The target was a bacterial LUD domain-containing protein. Its binding site combined the exposed faces of helices with neighbouring strands and loops, and the starting design was a helical minibinder of 94 residues.

Target sequence: MNKFEFASIWHKETVLEELSVRLTKRGFNPVILNTADTIKDFISQTIPADATVGLGGSVTLRELEIDVLLKSRGNIVFDHWDSSKSPEENIATRRRQLTSDYFLTSINAVTIDGELVNIDGAGNRVASMIFGPKHVIAIVGYNKIAGSRDEAIRRVKNVASAKNCKRLGMNTPCAKKGFCLDCKYPVSACRVTTIIDYKPMLTEFTIILSALDLGY

Starting binder sequence: MFSAFYYEFLIYSDMRVLLRMLRHGDDERDVDFAIEKLERSVRKLERKGGKLSEKEKFEEIIRRLERELEKYDSEKVRKKLRRVLRKIKRLLRR

Predicted complex (target, then binder):
């Protein structure tokens, strides 16, 4: 570690630990796991092999190859990113996520105060985070932490949504410019904004915090 | 139903959070809530017949918690956390 890195490492670690306190006070179950291997080990040991698992539309999950891990273990996985499915089959897959034993996802932004901020197009990810699955496990890279609700929403629109719209080949202004221009209905993919303040009463909610930069 | 390994990770995470709160002199209400959360996680592991597998890791964080607890100005908090730590020590011996 060179003489300039110690403050950056300290900052990252300190922010994650402080956020863990704030998330705990809000009823969430935070855990800090700083490598892809420790994250995958945690998931393998937490989720029984006979459990059903819904996957949110998350680049984080696919960068970590969580979809591959779960399928290789023999879990029944409801993954709507399978392009070979008909539109009707894709909708059915998204609906099955609501009744899965576990729902795995990322979060678009988390405020330093422990609020979870997401902006969805179809809404299936935020629906499954709010109610349905017995246990939500969300994976949050350091790059997702924001200082306030307003900053979180701007991060999602300027960064996550722009990248996602480009990935999907959408003709949105953000997919052309790389930042949000506050486009309107019907062009906008930003259809549902949610803030989760506290652990939903009927859902176990684990938040994996990581020093890694993950997803969008 | 969650695995015993999940509750072991959760217990350690709860202890880390509590250690930070004690070191920073957090309000008694918040510390009390964190102790109760830790105790619930411990009870869930006990009900599953589980044990704590990473003995050195847990022994170290117990020592750190005990050190910070002696500095904390609340007899109620000290008594409650010592009770929970005794339960955790019992799990370590299994």
């Amino acid at each position: 570690m060179n003489k300039f890195e110690f403050a950056s490492i300290w900052h990252k670690e300190t922010v994650l630990e402080e956020l863990s306190v704030r998330l705990t006070k809000r009823g969430f179950n935070p855990v800090i796991l700083n490598t892809a291997d420790t994250i995958k080990d945690f998931i393998s040991q937490t989720i029984p092999a006979d459990a059903t698992v819904g996957l949110g539309g998350s680049v984080t999950l696919r960068e970590l190859e969580i979809d591959v891990l779960l399928k290789s273990r023999g879990n029944i996985v409801f993954d709507h990113w399978d392009s070979s499915k008909s539109p009707e089959e894709n909708i059915a897959t998204r609906r099955r996520q609501l009744t899965s034993d576990y729902f795995l996802t990322s979060i678009n932004a988390v405020t330093i105060d422990g609020e979870l901020v997401n902006i969805d197009g179809a809404g299936n990810r935020v629906a499954s985070m709010i109610f349905g699955p017995k246990h939500v496990i969300a994976i949050v890279g350091y790059n997702k932490i924001a200082g306030s609700r307003d900053e979180a929403i701007r991060r999602v629109k300027n960064v996550a949504s722009a990248k996602n719209c480009k990935r999907l080949g959408m003709n949105t202004p953000c997919a052309k410019k790389g930042f949000c221009l506050d486009c309107k209905y019907p062009v906008s993919a930003c259809r549902v904004t949610t803030i989760i303040d506290y652990k939903p009463m009927l859902t176990e909610f684990t938040i994996i915090l990581s020093a890694l930069d993950l997803g969008y | 139903m969650f695995s015993a390994f999940y509750y072991e990770f959760l217990i350690y995470s709860d202890m880390r959070v509590l250690l930070r709160m004690l070191r920073h002199g957090d309000d008694e209400r918040d510390v009390d809530f964190a102790i109760e959360k830790l105790e619930r996680s411990v009870r869930k592991l006990e009900r599953k017949g589980g044990k704590l597998s990473e003995k050195e890791k847990f022994e170290e964080i117990i020592r750190r918690l005990e050190r910070e607890l002696e500095k904390y100005d609340s007899e109620k908090v000290r008594k409650k956390l010592r009770r929970v730590l005794r339960k955790i020590k019992r799990l370590l011996r299994r």

All structures and outcomes here came from computation, and none was measured in an experiment.

At one end of the site, the target's E17, E18, V21, T24 and K25 offered a mix of charges and packing surface. Its strand residues N29 and P30 lay in the middle, with F42, Q45, T46, Y102, H135, E204 and T206 beyond. The binder's first helix ran across these regions, while its second helix met the target's T24, K25 and N29. Every swap below was in the binder.

S13L/R20G ranked far lower than the starting design. In the binder's first helix, S13 had hydrogen-bonded to the backbone of target P30, and R20 had lain against target V21 while forming salt bridges with E17 and E18. Leucine has no hydroxyl, and glycine removes the charged side chain and tends to loosen a helix. Either swap could explain why the mutant had no reliable bound pose.

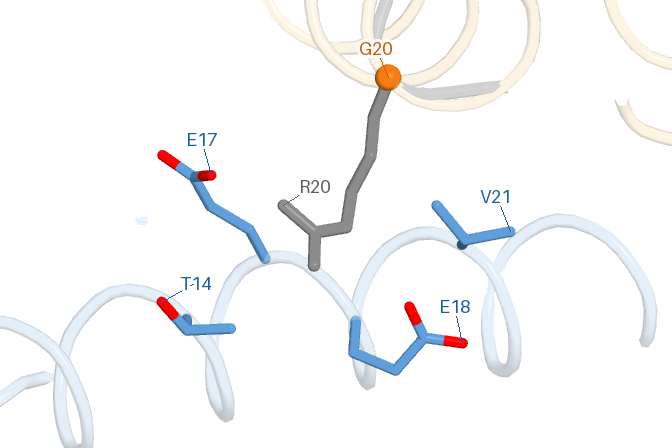
R20G, overlaid on the earlier pose near target T14, E17, E18 and V21, with the old side chain gray, the new one orange and target residues blue. These views use one predicted model apiece and draw its polar contacts as dashes; a bond that most other predictions lack is treated as absent in the text.

With L10W/F33N, predicted binding was much weaker, and no dependable complex emerged. Binder L10 had rested on target N29, while binder F33, in the second helix, had only grazed target T24 and K25. Tryptophan may have been too bulky beside the strand, or asparagine may have removed useful hydrophobic bulk between the binder's helices.

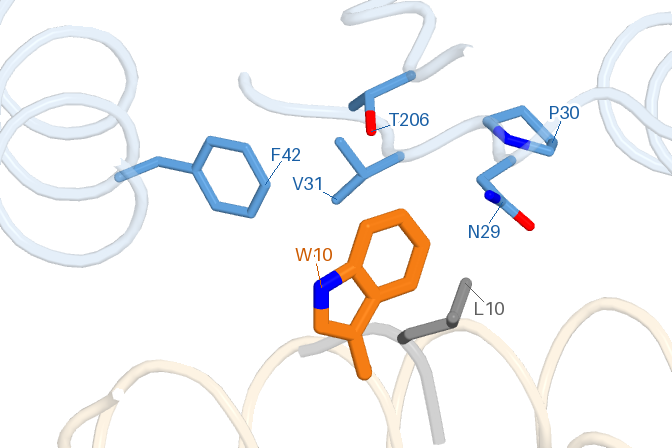
L10W beside target N29, P30, V31, F42 and T206.

Y6D alone ranked far lower. Binder Y6, early in the first helix, had hydrogen-bonded to target N29 and T206 and packed against F42 and T46. The mutant could not be placed with confidence. Aspartate is short and lacks a ring, so it probably could neither fill this space nor reach the same partners, and it brought a negative charge near target E204.

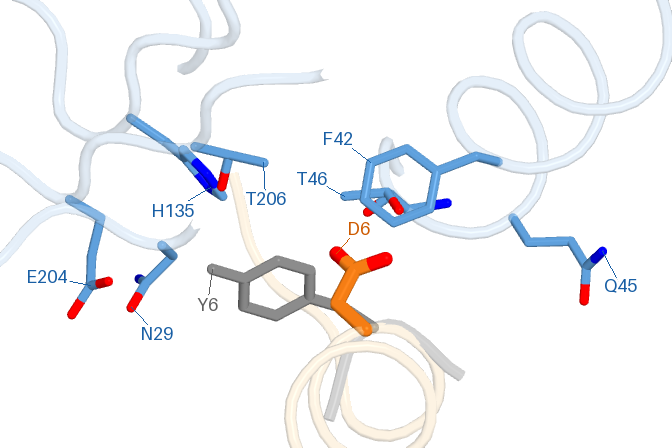
Y6D, overlaid on the earlier pose among target N29, F42, Q45, T46, H135, E204 and T206.

S3Y left predicted binding about the same and was not kept. In the binder's opening loop, the serine's hydrogen bond to the backbone of target Q45 gave way to a glancing tyrosine contact with Y102. Binder F2 also moved, leaving target Y102, H135 and E204 for Q45 and P48. The loop seemed able to settle in more than one way.

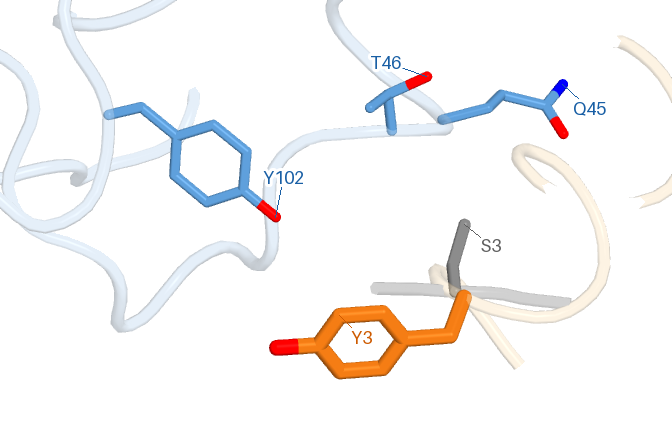
S3Y near target Q45, T46 and Y102.

The modelled interaction got much weaker with M1A/R16E, which yielded no trustworthy pose. Binder M1 had merely brushed target P48 and Y102, whereas R16, in the first helix, had formed a salt bridge with target E17. Turning that attraction into repulsion was the likelier cause, although the swaps were not tested separately.

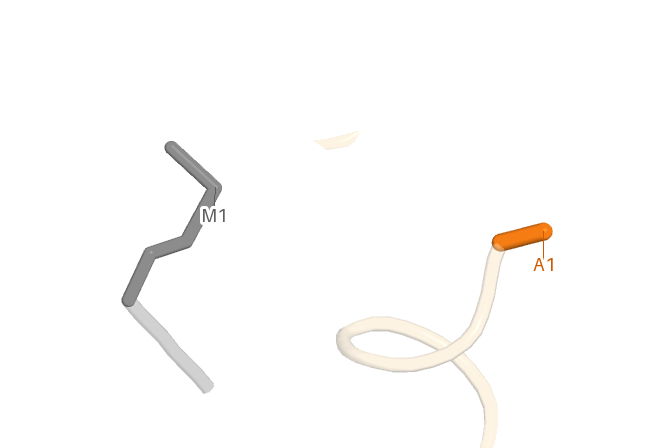
M1A, overlaid on the earlier pose, with no target residue near enough to draw.

R20L/D30Y ranked lower. Binder L20 still packed against target E17 and V21 but lost the arginine's salt bridges and its contact with E18. In the second helix, Y30 touched target K25 without the salt bridge that aspartate had made. The binder also adopted a different pose, suggesting that nonpolar contact was a poor substitute for these charge pairs.

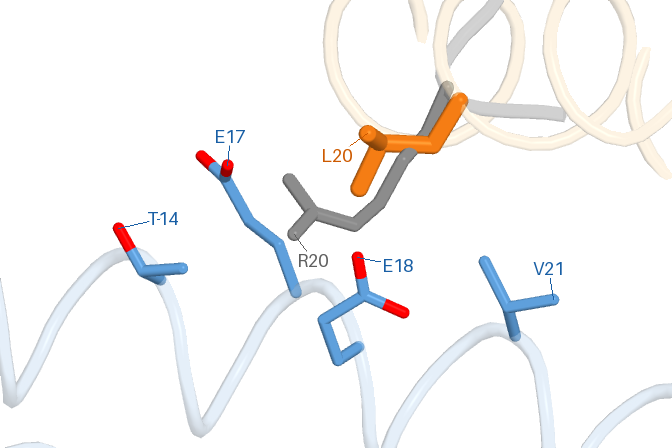
R20L beside target T14, E17, E18 and V21.

For K37Q, predicted binding was far weaker, with no convincing placement on the target. From the binder's second helix, K37 had lain along target T24 and hydrogen-bonded to N29. Glutamine can also donate hydrogen bonds, but it is shorter and neutral, so lysine's reach or charge apparently mattered.

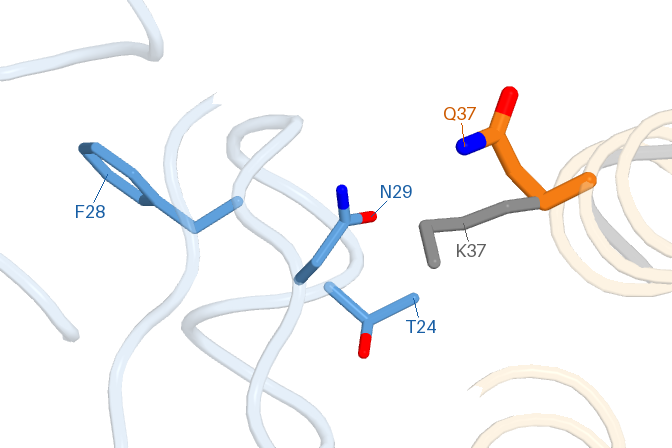
K37Q, overlaid on the earlier pose near target T24, F28 and N29.

Y6D/R16M also ranked far lower and gave no reliable complex. It removed the tyrosine that had bonded to target N29 and T206, along with the arginine paired with target E17. Because Y6D alone had been enough for such a drop, this mutant said little about methionine at position 16.

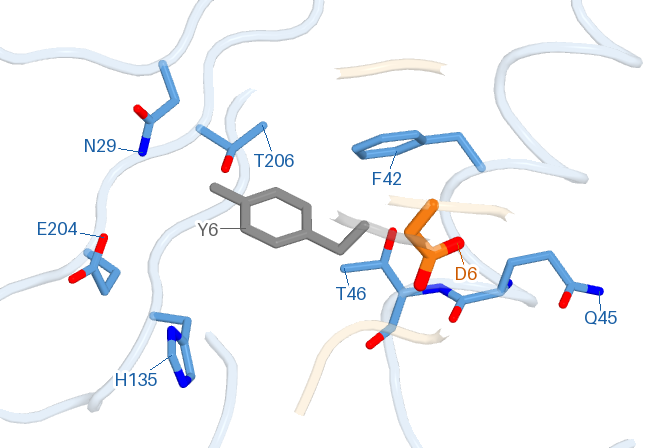
Y6D among target N29, F42, Q45, T46, H135, E204 and T206.

K48L ranked higher and became the best design so far. Neither lysine nor leucine at this position in the binder's second helix made a steady contact with the target, so the contacts did not explain the gain. Leucine may have steadied the binder's own fold.

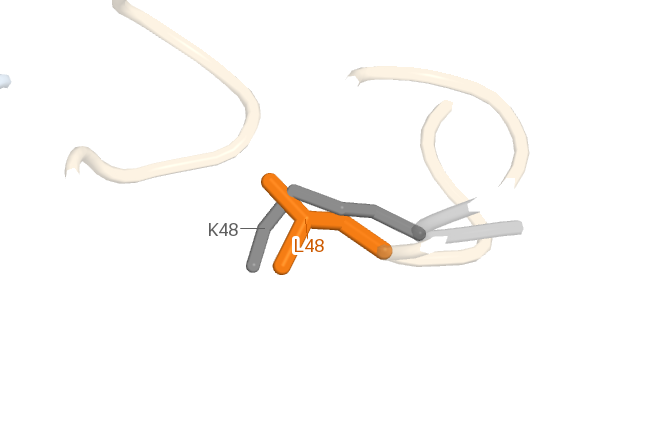
K48L, with no target residue near enough to draw.

Adding F9L/R20F to the K48L design made the modelled interaction weaker. In that design, binder F9 in the first helix had packed against target V31, L33 and F42, but leucine reached only F42. Binder F20 still covered target E17, E18 and V21, yet could form no salt bridges. Either loss might have contributed, though the result matched the earlier mutants that lacked R20.

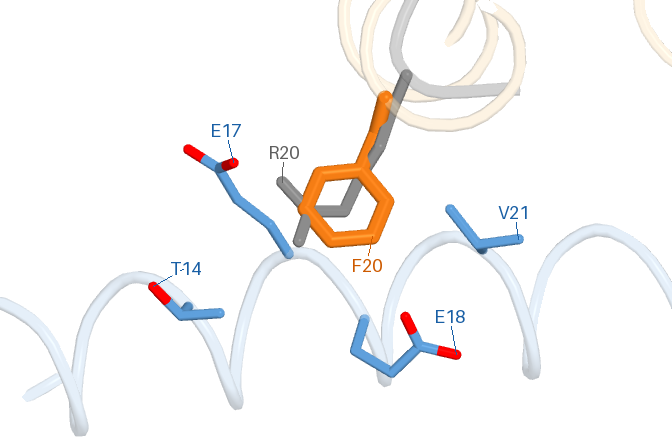
R20F beside target T14, E17, E18 and V21.

F2V/H24K ranked about level with the best design so far and was set aside. Binder F2 had packed against target T46, Y102, H135 and E204, while valine only skimmed Y102. In the first helix, K24 turned the histidine's faint contact with target E18 into a salt bridge. Elsewhere, binder F33 gained packing on target T24, and binder F5 lost it on F42. These changes may have cancelled out, or each may have mattered little.

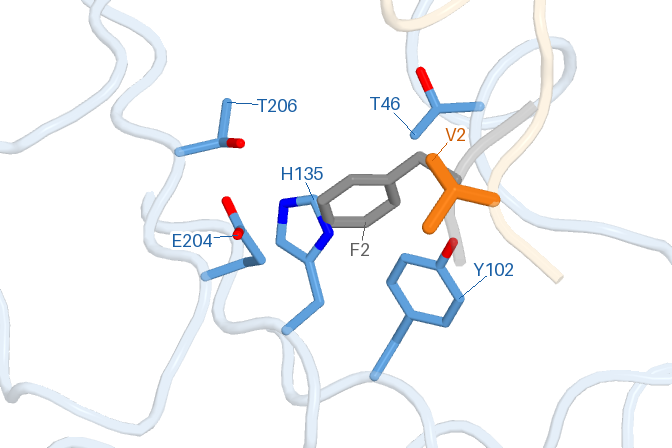
F2V near target T46, Y102, H135, E204 and T206.

Predicted binding was stronger with F2G/I88V, and both swaps were carried forward alongside K48L. Glycine gave up the phenylalanine's packing and retained only a light touch on target Y102. Position 88, in the binder's fourth helix, had no steady target contact before or after. The contacts did not account for the improvement, and neither swap could be credited alone, but the ring at position 2 was evidently dispensable.

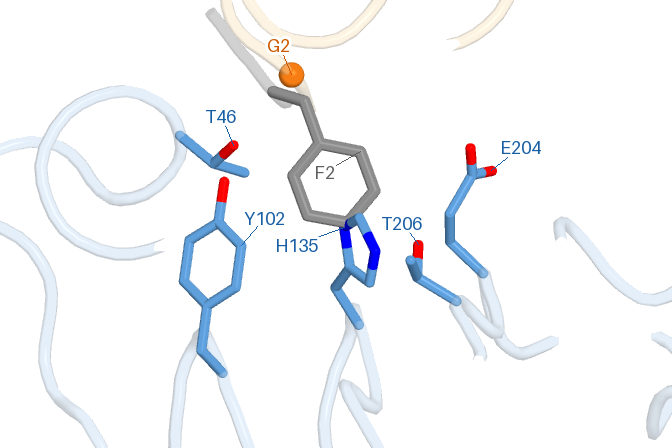
F2G near target T46, Y102, H135, E204 and T206.

M1G/F33Y made no appreciable difference to the ranking and was not retained. Binder M1 had just brushed target Y102, K134 and H135, and glycine made no lasting contact. At binder position 33, the packing partner shifted from target K25 to T24. Tyrosine preserved the aromatic ring, which may be why it was tolerated.

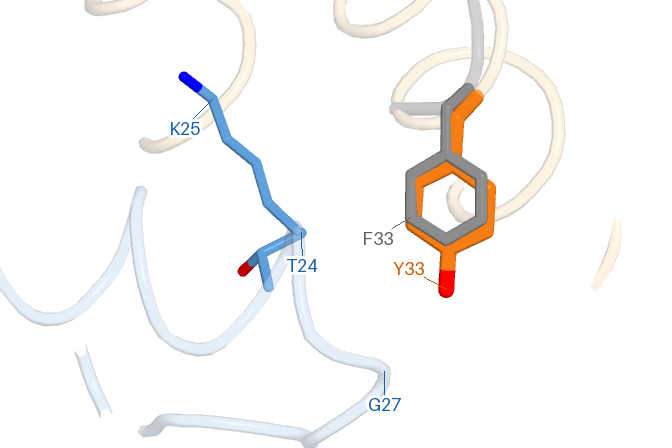
F33Y beside target T24, K25 and G27.

M21K/F33L ranked far below the best design so far, and its bound pose could not be established. Binder M21, in the first helix, had packed against target V21, and binder F33 against target K25. Lysine put a positive charge on a hydrophobic contact close to K25, while leucine removed the ring. Both were plausible causes.

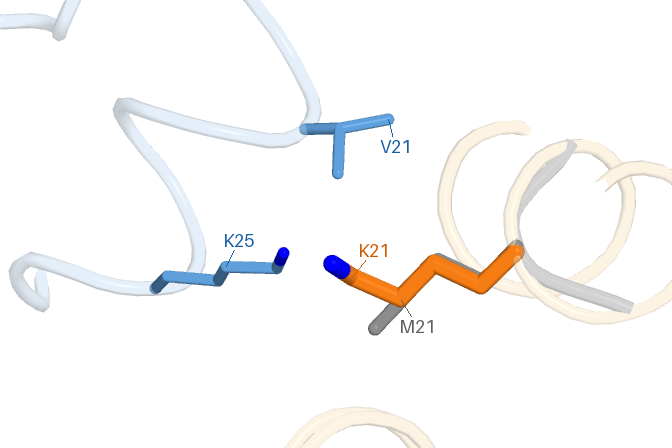
M21K, overlaid on the earlier pose near target V21 and K25.

With F9Q/A34V, the modelled interaction got stronger, and both swaps were kept. Binder Q9 held the contact with target F42 but lost V31 and L33. In the second helix, V34 packed against target T24, where alanine had made no steady contact. Binder Y6 also gained packing on target E204, while binder D26 lost its salt bridge with target K25. Valine's extra bulk may have improved the fit, though its effect was not isolated. Since Q9 gave up the same contacts as L9, the earlier F9L/R20F decline more likely came from losing R20.

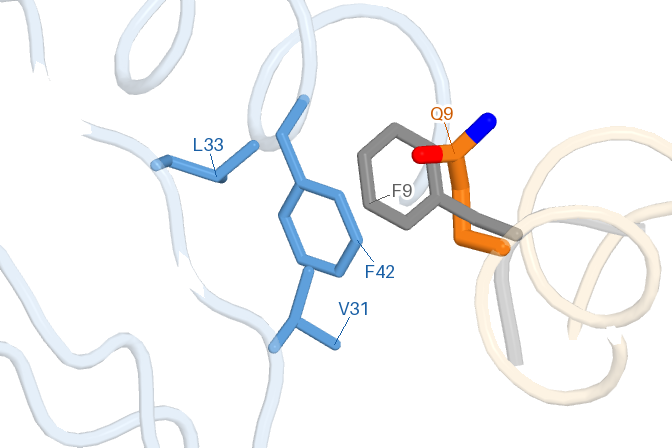
F9Q near target V31, L33 and F42.

The best design overall carried F2G/F9Q/A34V/K48L/I88V. It ranked far higher than the start, and its interface was predicted with confidence.

Final binder sequence: MGSAFYYEQLIYSDMRVLLRMLRHGDDERDVDFVIEKLERSVRKLERLGGKLSEKEKFEEIIRRLERELEKYDSEKVRKKLRRVLRKVKRLLRR

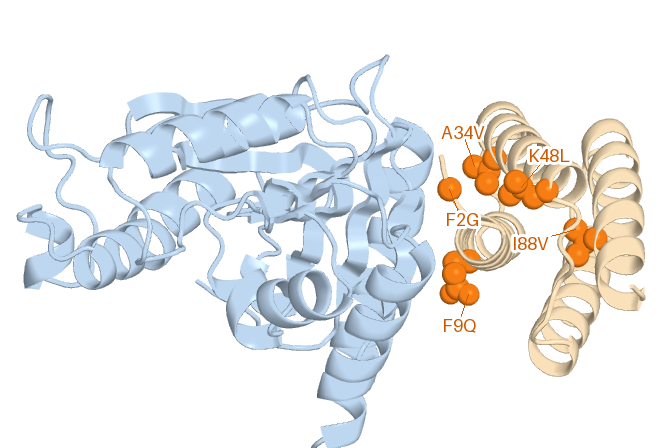
The final complex, with the target pale blue, the binder pale orange and side chains that differ from the start as orange spheres.

The predictions favored a binder with tyrosine at position 6, packing against target F42 and T46 and hydrogen-bonding to N29, E204 and T206, and lysine at 37, reaching across target T24 to N29. Single swaps supported these two positions most directly. Paired swaps suggested keeping arginines at 16 and 20 opposite target E17 and E18, aspartate at 30 opposite target K25, and serine at 13 against the backbone of target P30. They also pointed to moderate hydrophobic side chains at binder positions 10, 21 and 34, facing target N29, V21 and T24 respectively, and an aromatic ring at 33.

The predictions did not require rings at binder positions 2 or 9, tolerated variation in the opening loop, and preferred leucine to lysine at 48, away from the interface. They argued against shortening Y6 or K37 to aspartate or glutamine and, less directly, against placing an acid opposite target E17, placing a charge against target V21, or trading the salt bridges of binder R20 and D30 for packing alone.